# Minibinder design against an RNA polymerase sigma factor

Target, the RNA polymerase sigma factor from Calycomorphotria hydatis: MSPIPRPFETHDTSGGGAHDSRRKSLFTNEFASSYWQVYAYVLTLVPQGNDADDVMQDVAVVLWEKFDEFEPGTSFGNWARAIAFRVARAFARKKTKSLGYGLDEDVLRQLAQVQSGTSELLELRQAYLNECLDRLSADDRNFVFACESKHGSVAELARQQKKPQRKLYHRLDRIRQRLAACVQHFLAKGDME

Starting minibinder: MTPKERAEKLLERAQKIIRDAYEGKPVTIEEIEKAISFIFAFVLVKKGQEKQFIAFVPVFGPQ

The two are predicted to dock like this:
């Protein structure tokens, strides 16, 4: 899912065309590179998961409006998270009368630090999981896909194969554990080959 | 229940831990760190690799 670029003002005014184009390009690149990290941070702040999409749209508007205040050479992600905090908090108060955030500055700083530190490791785990999924046999890949296809798929597959559901869940669990072991192997060696 | 639906229930639990921390309820630093890790992993998988939900807990979970 791609980041959603902010609609730009019309360009029928005089002056600044090359400056406006460079400003738009620079913002788009910074926002795209930080989007999902900011999204994850917003999920820690909003009452429900679906609220994050709405909040991110509001965040993008504010970030664009305030982009001239962003100091080049500093972390866009940190700056964006500070703005996202304010937007998400306003959203949460507007959304419910009973949801009071008694925010502690120390908790906020810890959340920011942990999120910044874990994203590189998680991205590495994701890359290795992709490789491990590609290494599954065709039979195991087909089985997993069939089990994932919709609610109730395991029950239907068990009926078609004339097997107890517990056998299919046991096979799924074995595949899950093999995938996890495969990922841990790559993490220990750092080798995708 | 699909693997994505299971991951969504874990997301709800992680969000509750974070809300409790913001509200000043007793939550350990370890619980907060685990909750953030689940949230970030969920977003990473949602971003582009939803098939990875099949191994979400054993690959991205605490341990």
């Amino acid at each position: 899912m791609s980041p959603i670029p902010r609609p730009f003002e019309t360009h029928d005014t005089s002056g600044g065309g090359a400056h406006d184009s460079r400003r738009k390009s620079l913002f788009t690149n910074e926002f795209a590179s930080s989007y999902w990290q900011v999204y994850a941070y917003v999920l820690t702040l909003v009452p429900q998961g679906n609220d994050a999409d709405d909040v991110m749209q509001d965040v993008a508007v504010v970030l664009w409006e305030k982009f001239d205040e962003f100091e080049p050479g500093t972390s866009f992600g940190n700056w964006a998270r500070a703005i996202a905090f304010r937007v998400a908090r306003a959203f949460a108060r507007k959304k419910t009368k009973s949801l009071g955030y008694g925010l502690d500055e120390d908790v906020l700083r810890q959340l920011a630090q942990v999120q910044s530190g874990t994203s590189e490791l998680l991205e590495l785990r994701q890359a290795y999981l992709n490789e491990c999924l590609d290494r599954l046999s065709a039979d195991d890949r087909n089985f997993v896909f069939a089990c994932e296809s919709k609610h109730g798929s395991v029950a239907e597959l068990a009926r078609q194969q004339k097997k107890p559901q517990r056998k299919l869940y046991h096979r799924l669990d074995r595949i899950r554990q093999r995938l996890a072991a495969c990922v841990q192997h790559f993490l220990a060696k750092g080798d995708m080959e | 229940m699909t693997p994505k639906e299971r991951a969504e229930k874990l997301l709800e639990r992680a969000q509750k831990i974070i809300r409790d921390a913001y509200e000043g309820k007793p939550v350990t630093i370890e619980e907060i760190e685990k909750a953030i890790s689940f949230i970030f992993a969920f977003v990473l998988v949602k971003k582009g690799q939803e098939k990875q939900f099949i191994a979400f807990v054993p690959v991205f979970g605490p341990q």

All structures and binding outcomes here were computed, and none was measured in an assay.

## 1. Binder position 52

Changing glutamine 52 to lysine was expected to decrease binding relative to the starting design, which remained the parent sequence. In the binder's third helix, Gln52 had hydrogen-bonded to target Gln126, including its backbone, and rested against Leu129. The variant could not be placed reliably, perhaps because lysine lacks the amide that both donates and accepts hydrogen bonds.

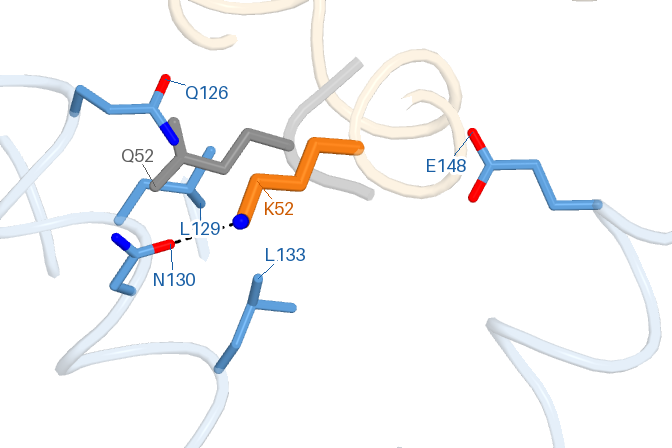
Glutamine 52 to lysine near target Gln126 and Leu129, with the old side chain gray, the new one orange and target residues blue. In every panel, a dashed line is a polar contact in that particular model; the text counts only contacts that most of the models share.

## 2. Binder position 3

With proline 3 to serine, the binder was predicted to bind much more tightly, and this became the parent sequence. Pro3, in the first helix, had only leaned on target Glu148. Ser3 hydrogen-bonded to target Glu148 and Arg176, also engaging Glu148 through its backbone. Serine offers a hydroxyl and a backbone NH that proline lacks, which probably suited this charged patch.

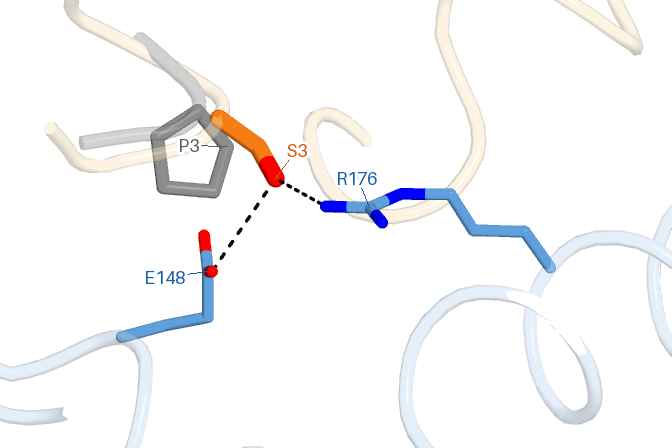
Proline 3 to serine beside target Glu148 and Arg176.

## 3. Binder positions 3 and 60

The predicted affinity with serine 3 to isoleucine and phenylalanine 60 to lysine trailed far behind that of the parent sequence. No dependable binding geometry emerged. The changes removed the hydroxyl facing target Glu148 and Arg176, and the third-helix ring lying against target Leu122, Arg125 and Gln126. Either loss could have been responsible.

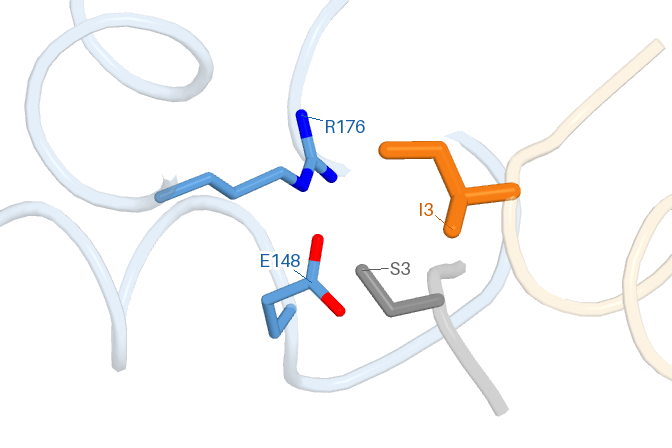
Serine 3 to isoleucine near target Glu148 and Arg176, with the variant laid onto the earlier design's pose.

## 4. Binder position 60

Changing phenylalanine 60 to isoleucine yielded a binder predicted to grip far less firmly than the parent sequence. Ile60 still met target Arg125 and Gln126, trading Leu122 for Leu129, but neighbouring binder Val59 lost its backbone hydrogen bond to target Arg125. A branched side chain apparently could not replace the flat ring.

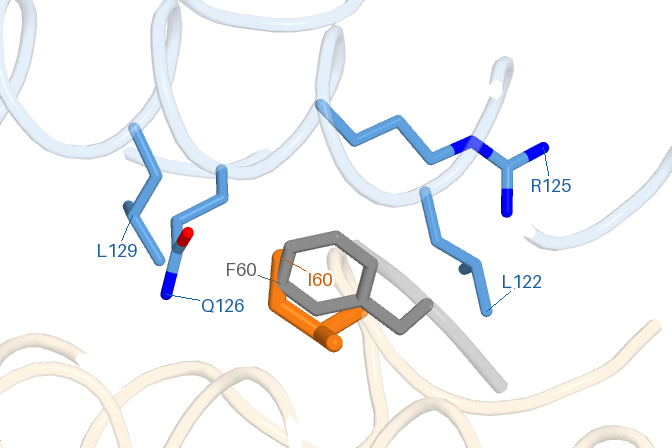
Phenylalanine 60 to isoleucine among target Leu122, Arg125, Gln126 and Leu129.

## 5. Binder position 49

Changing glutamine 49 to arginine roughly matched the parent sequence in predicted binding and was not kept. This loop residue had only grazed target Asn130, and arginine found no lasting partner, so the position seemed to contribute little.

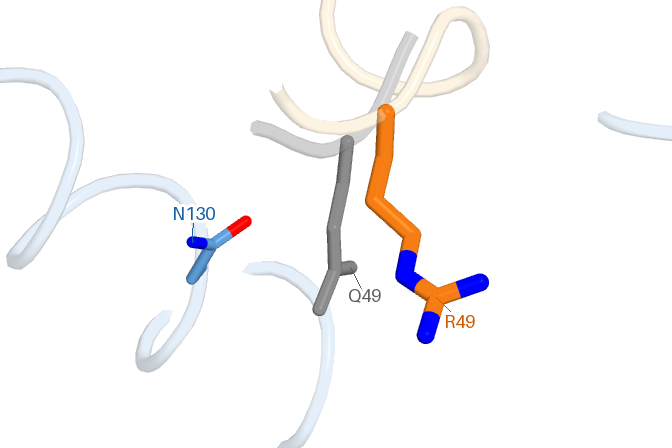
Glutamine 49 to arginine near target Asn130.

## 6. Binder positions 15 and 33

Together, glutamine 15 to arginine and glutamate 33 to aspartate were expected to increase binding, and both entered the parent sequence. In the first helix, Gln15 had been only brushing the target, whereas Arg15 hydrogen-bonded to the backbone of target loop residues Pro47 and Gln48 and of adjoining Gly49. Arginine's long reach and multiple donors suit exposed carbonyls. Binder Tyr22 also gained hydrogen bonds to the backbone of target Thr44 and Leu45.

In the second helix, Glu33 had lacked a stable partner, and Asp33 just grazed target Val114. The contacts pointed to Arg15, but the gain belonged to the pair.

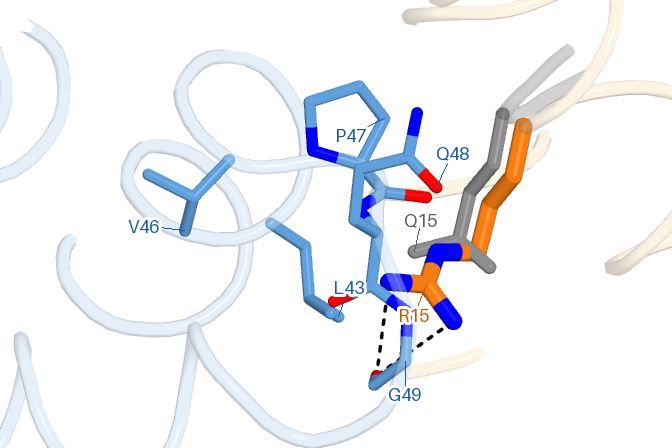
Glutamine 15 to arginine beside target Pro47, Gln48 and Gly49.

## 7. Binder position 51

With lysine 51 to glutamate, the binder was expected to bind less tightly, and the change was dropped. Both side chains, in the third helix, only skimmed target Leu133, so direct contacts did not explain the cost of reversing the charge. Elsewhere, binder Phe40 and Leu44 lost touch with target Trp36.

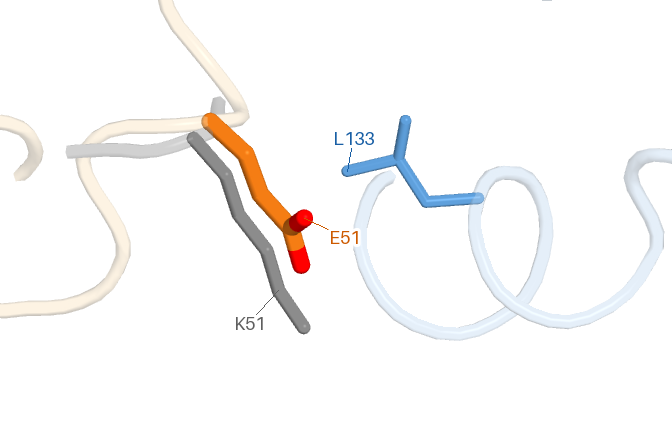
Lysine 51 to glutamate near target Leu133.

## 8. Binder position 19

The predicted affinity with arginine 19 to histidine about equalled that of the parent sequence, which was retained. Arg19, in the first helix, had hydrogen-bonded to the backbone of target Pro47 and lain against Pro47 and Gln48. His19 only brushed target Pro47 and Tyr101. Binder Arg15 picked up packing against target Leu43 and Gln48, possibly compensating.

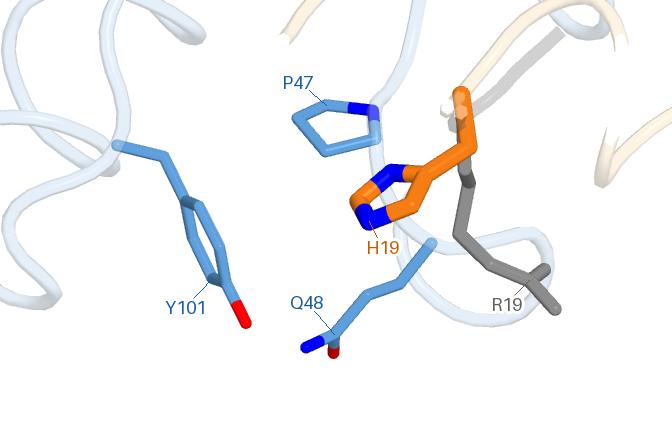
Arginine 19 to histidine near target Pro47, Gln48 and Tyr101.

## 9. Binder positions 3 and 39

Changing serine 3 to alanine and isoleucine 39 to leucine yielded a binder predicted to hold far less firmly than the parent sequence, with no trustworthy placement. Alanine removed the hydroxyl facing target Glu148 and Arg176, while leucine reshaped a second-helix contact with target Leu43 and Thr44. Their effects could not be separated.

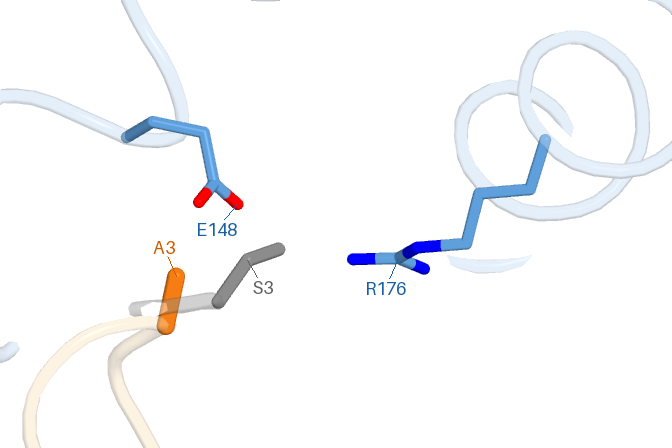
Serine 3 to alanine near target Glu148 and Arg176, with the variant laid onto the earlier design's pose.

## 10. Binder position 19

Changing arginine 19 to glutamine ranked about level with the parent sequence in predicted binding and was not adopted. Gln19 still rested on target Pro47 but gave up the hydrogen bond to its backbone. As with histidine, that bond appeared dispensable.

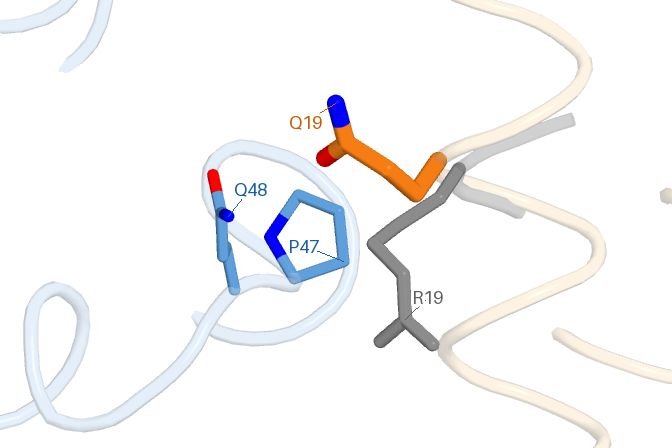
Arginine 19 to glutamine beside target Pro47 and Gln48.

## 11. Binder position 15

Changing arginine 15 to asparagine was expected to decrease binding sharply, so arginine stayed. The variant's position on the target was uncertain. Asparagine, shorter even than the original glutamine, probably could not reach the backbone of target Pro47, Gln48 and Gly49.

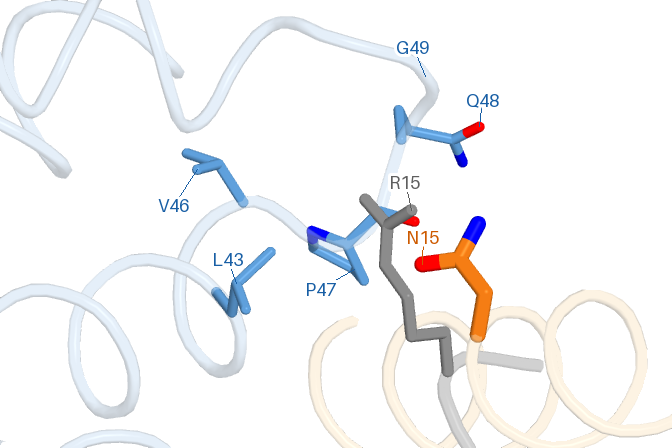
Arginine 15 to asparagine near target Pro47, Gln48 and Gly49, with the variant laid onto the earlier design's pose.

## 12. Binder position 52

With glutamine 52 to lysine, now made in the updated parent sequence, the binder was expected to bind much less tightly, and glutamine stayed. Lys52 preserved a hydrogen bond to target Asn130 and packing against Gln126 and Leu129, but no longer hydrogen-bonded to Gln126. Binder Leu44 also lost its backbone bond to that target residue. The amide seemed to anchor this region in a way the amine could not.

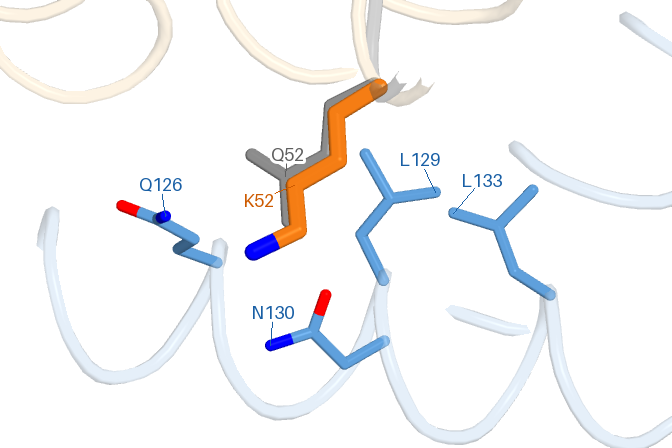
Glutamine 52 to lysine among target Gln126, Leu129 and Asn130.

## 13. Binder position 60

The predicted affinity with phenylalanine 60 to tyrosine fell far short of that of the parent sequence. Tyr60 stayed against target Arg125 and Gln126 and added a hydrogen bond to the Gln126 backbone, but lost Leu129. Taken with isoleucine, this suggested that the site needed both the shape and the nonpolar edge of phenylalanine.

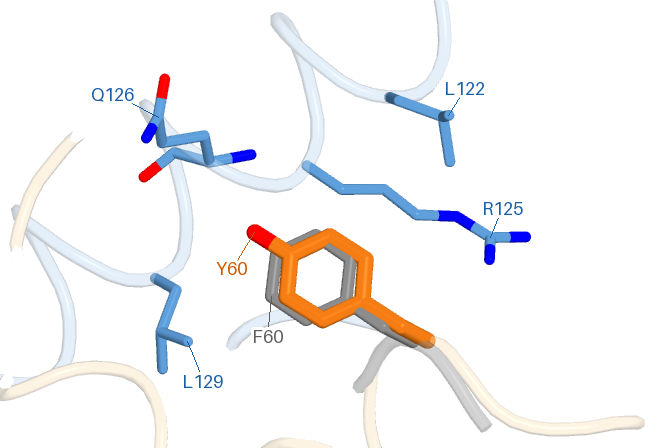
Phenylalanine 60 to tyrosine among target Arg125, Gln126 and Leu129.

## 14. Binder position 23

Changing glutamate 23 to lysine yielded a binder predicted to grip about as firmly as the parent sequence, and it was not carried forward. Glu23, in the first helix, had scarcely met target Gln48, and Lys23 made no persistent contact. Charge evidently mattered little at this fringe.

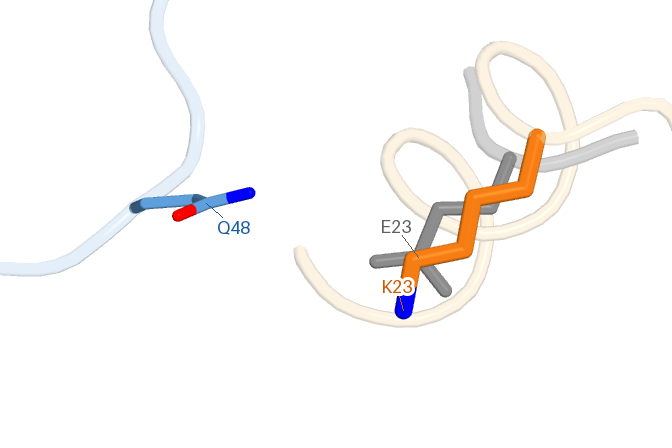
Glutamate 23 to lysine near target Gln48.

## 15. Binder position 58

Changing proline 58 to phenylalanine far outperformed the parent sequence in predicted binding, and the variant took its place. Pro58, in the third helix, had rested only on target Ala180. Phe58 settled among target Val144, Glu148, Leu172, Ile175, Arg176 and Leu179, and its backbone hydrogen-bonded to Arg176. Filling this largely hydrophobic pocket probably drove the gain.

The binder also shifted on the target. Its Ser3 lost the backbone bond to target Glu148, while its Arg6 gained a hydrogen bond to that residue's backbone.

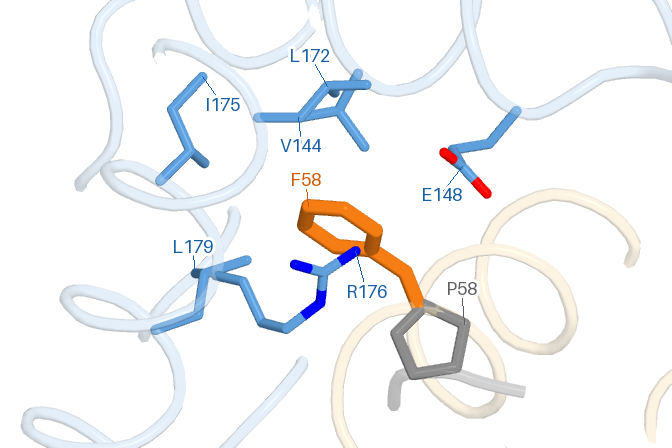
Proline 58 to phenylalanine among target Val144, Leu172, Ile175, Arg176 and Leu179, with the old binder laid onto the new pose.

## 16. Binder position 44

Changing leucine 44 to tyrosine was expected to decrease binding, and leucine was kept. Leu44, in the second helix, now only grazed target Gln126, whereas Tyr44 packed against it. The added contact left the decline unexplained.

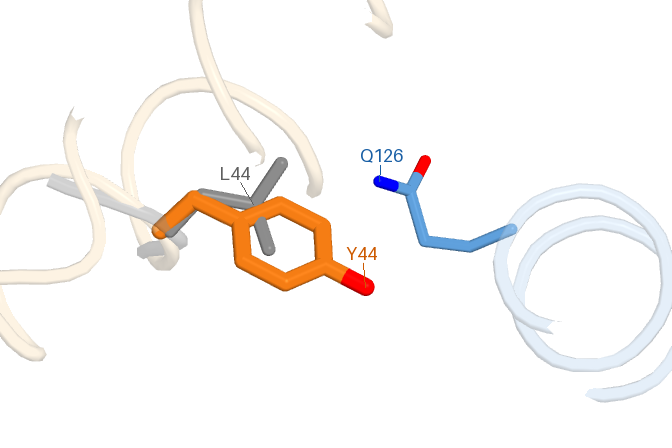
Leucine 44 to tyrosine beside target Gln126.

## 17. Binder position 51

With lysine 51 to arginine, the binder was expected to bind far less tightly, and the parent sequence stood. Since the shift, Lys51 had lain against target Phe145, but the variant could not be placed reliably. Arginine preserved the charge, so lysine's slimmer shape may have mattered.

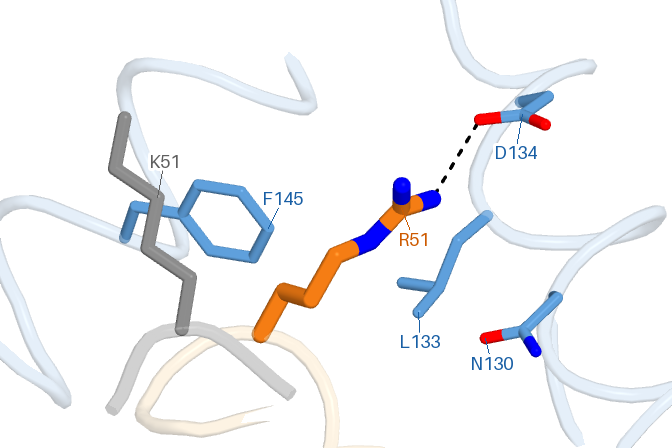
Lysine 51 to arginine near target Leu133, Asp134 and Phe145.

## The resulting design

The best design came from step 15 and carried proline 3 to serine, glutamine 15 to arginine, glutamate 33 to aspartate and proline 58 to phenylalanine. It was predicted to bind far better than the starting design, with a confidently modelled interface.

Final sequence: MTSKERAEKLLERARKIIRDAYEGKPVTIEEIDKAISFIFAFVLVKKGQEKQFIAFVFVFGPQ

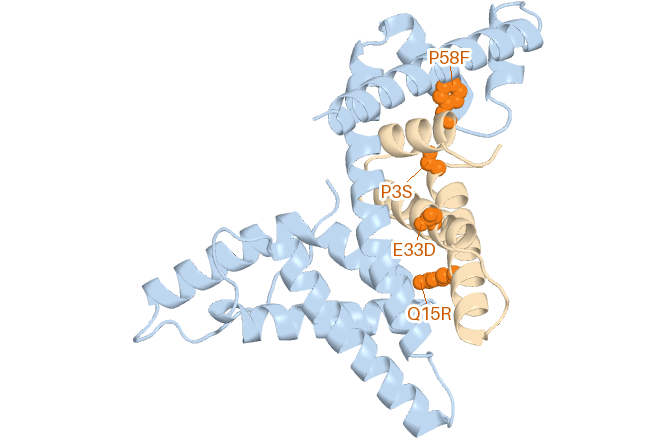
The whole final complex, with the target pale blue, the binder pale orange and side chains that differ from the start as orange spheres.

## What the predictions favored

In the binder's third helix, the predictions favored phenylalanine at 58 for the target pocket around Val144, Leu172, Ile175 and Leu179, and at 60 against target Arg125 and Leu129. They also preferred glutamine at 52, hydrogen-bonding to target Gln126, and lysine at 51.

In the first helix, they favored a long hydrogen-bond donor, arginine, at 15 for the backbone around target Pro47. Serine beat proline at 3, although it no longer featured in the final interface. Binder Tyr22, Ile32, Ile36, Ile39, Phe40 and Val43 supplied broad hydrophobic packing on the target's helices, though none was varied alone. Binder positions 19, 23 and 49 tolerated the polar replacements tried.

The predictions argued against asparagine at 15, tyrosine at 44, glutamate or arginine at 51, lysine at 52, and isoleucine or tyrosine at 60. Even conservative swaps could be costly, and an extra contact did not guarantee tighter predicted binding.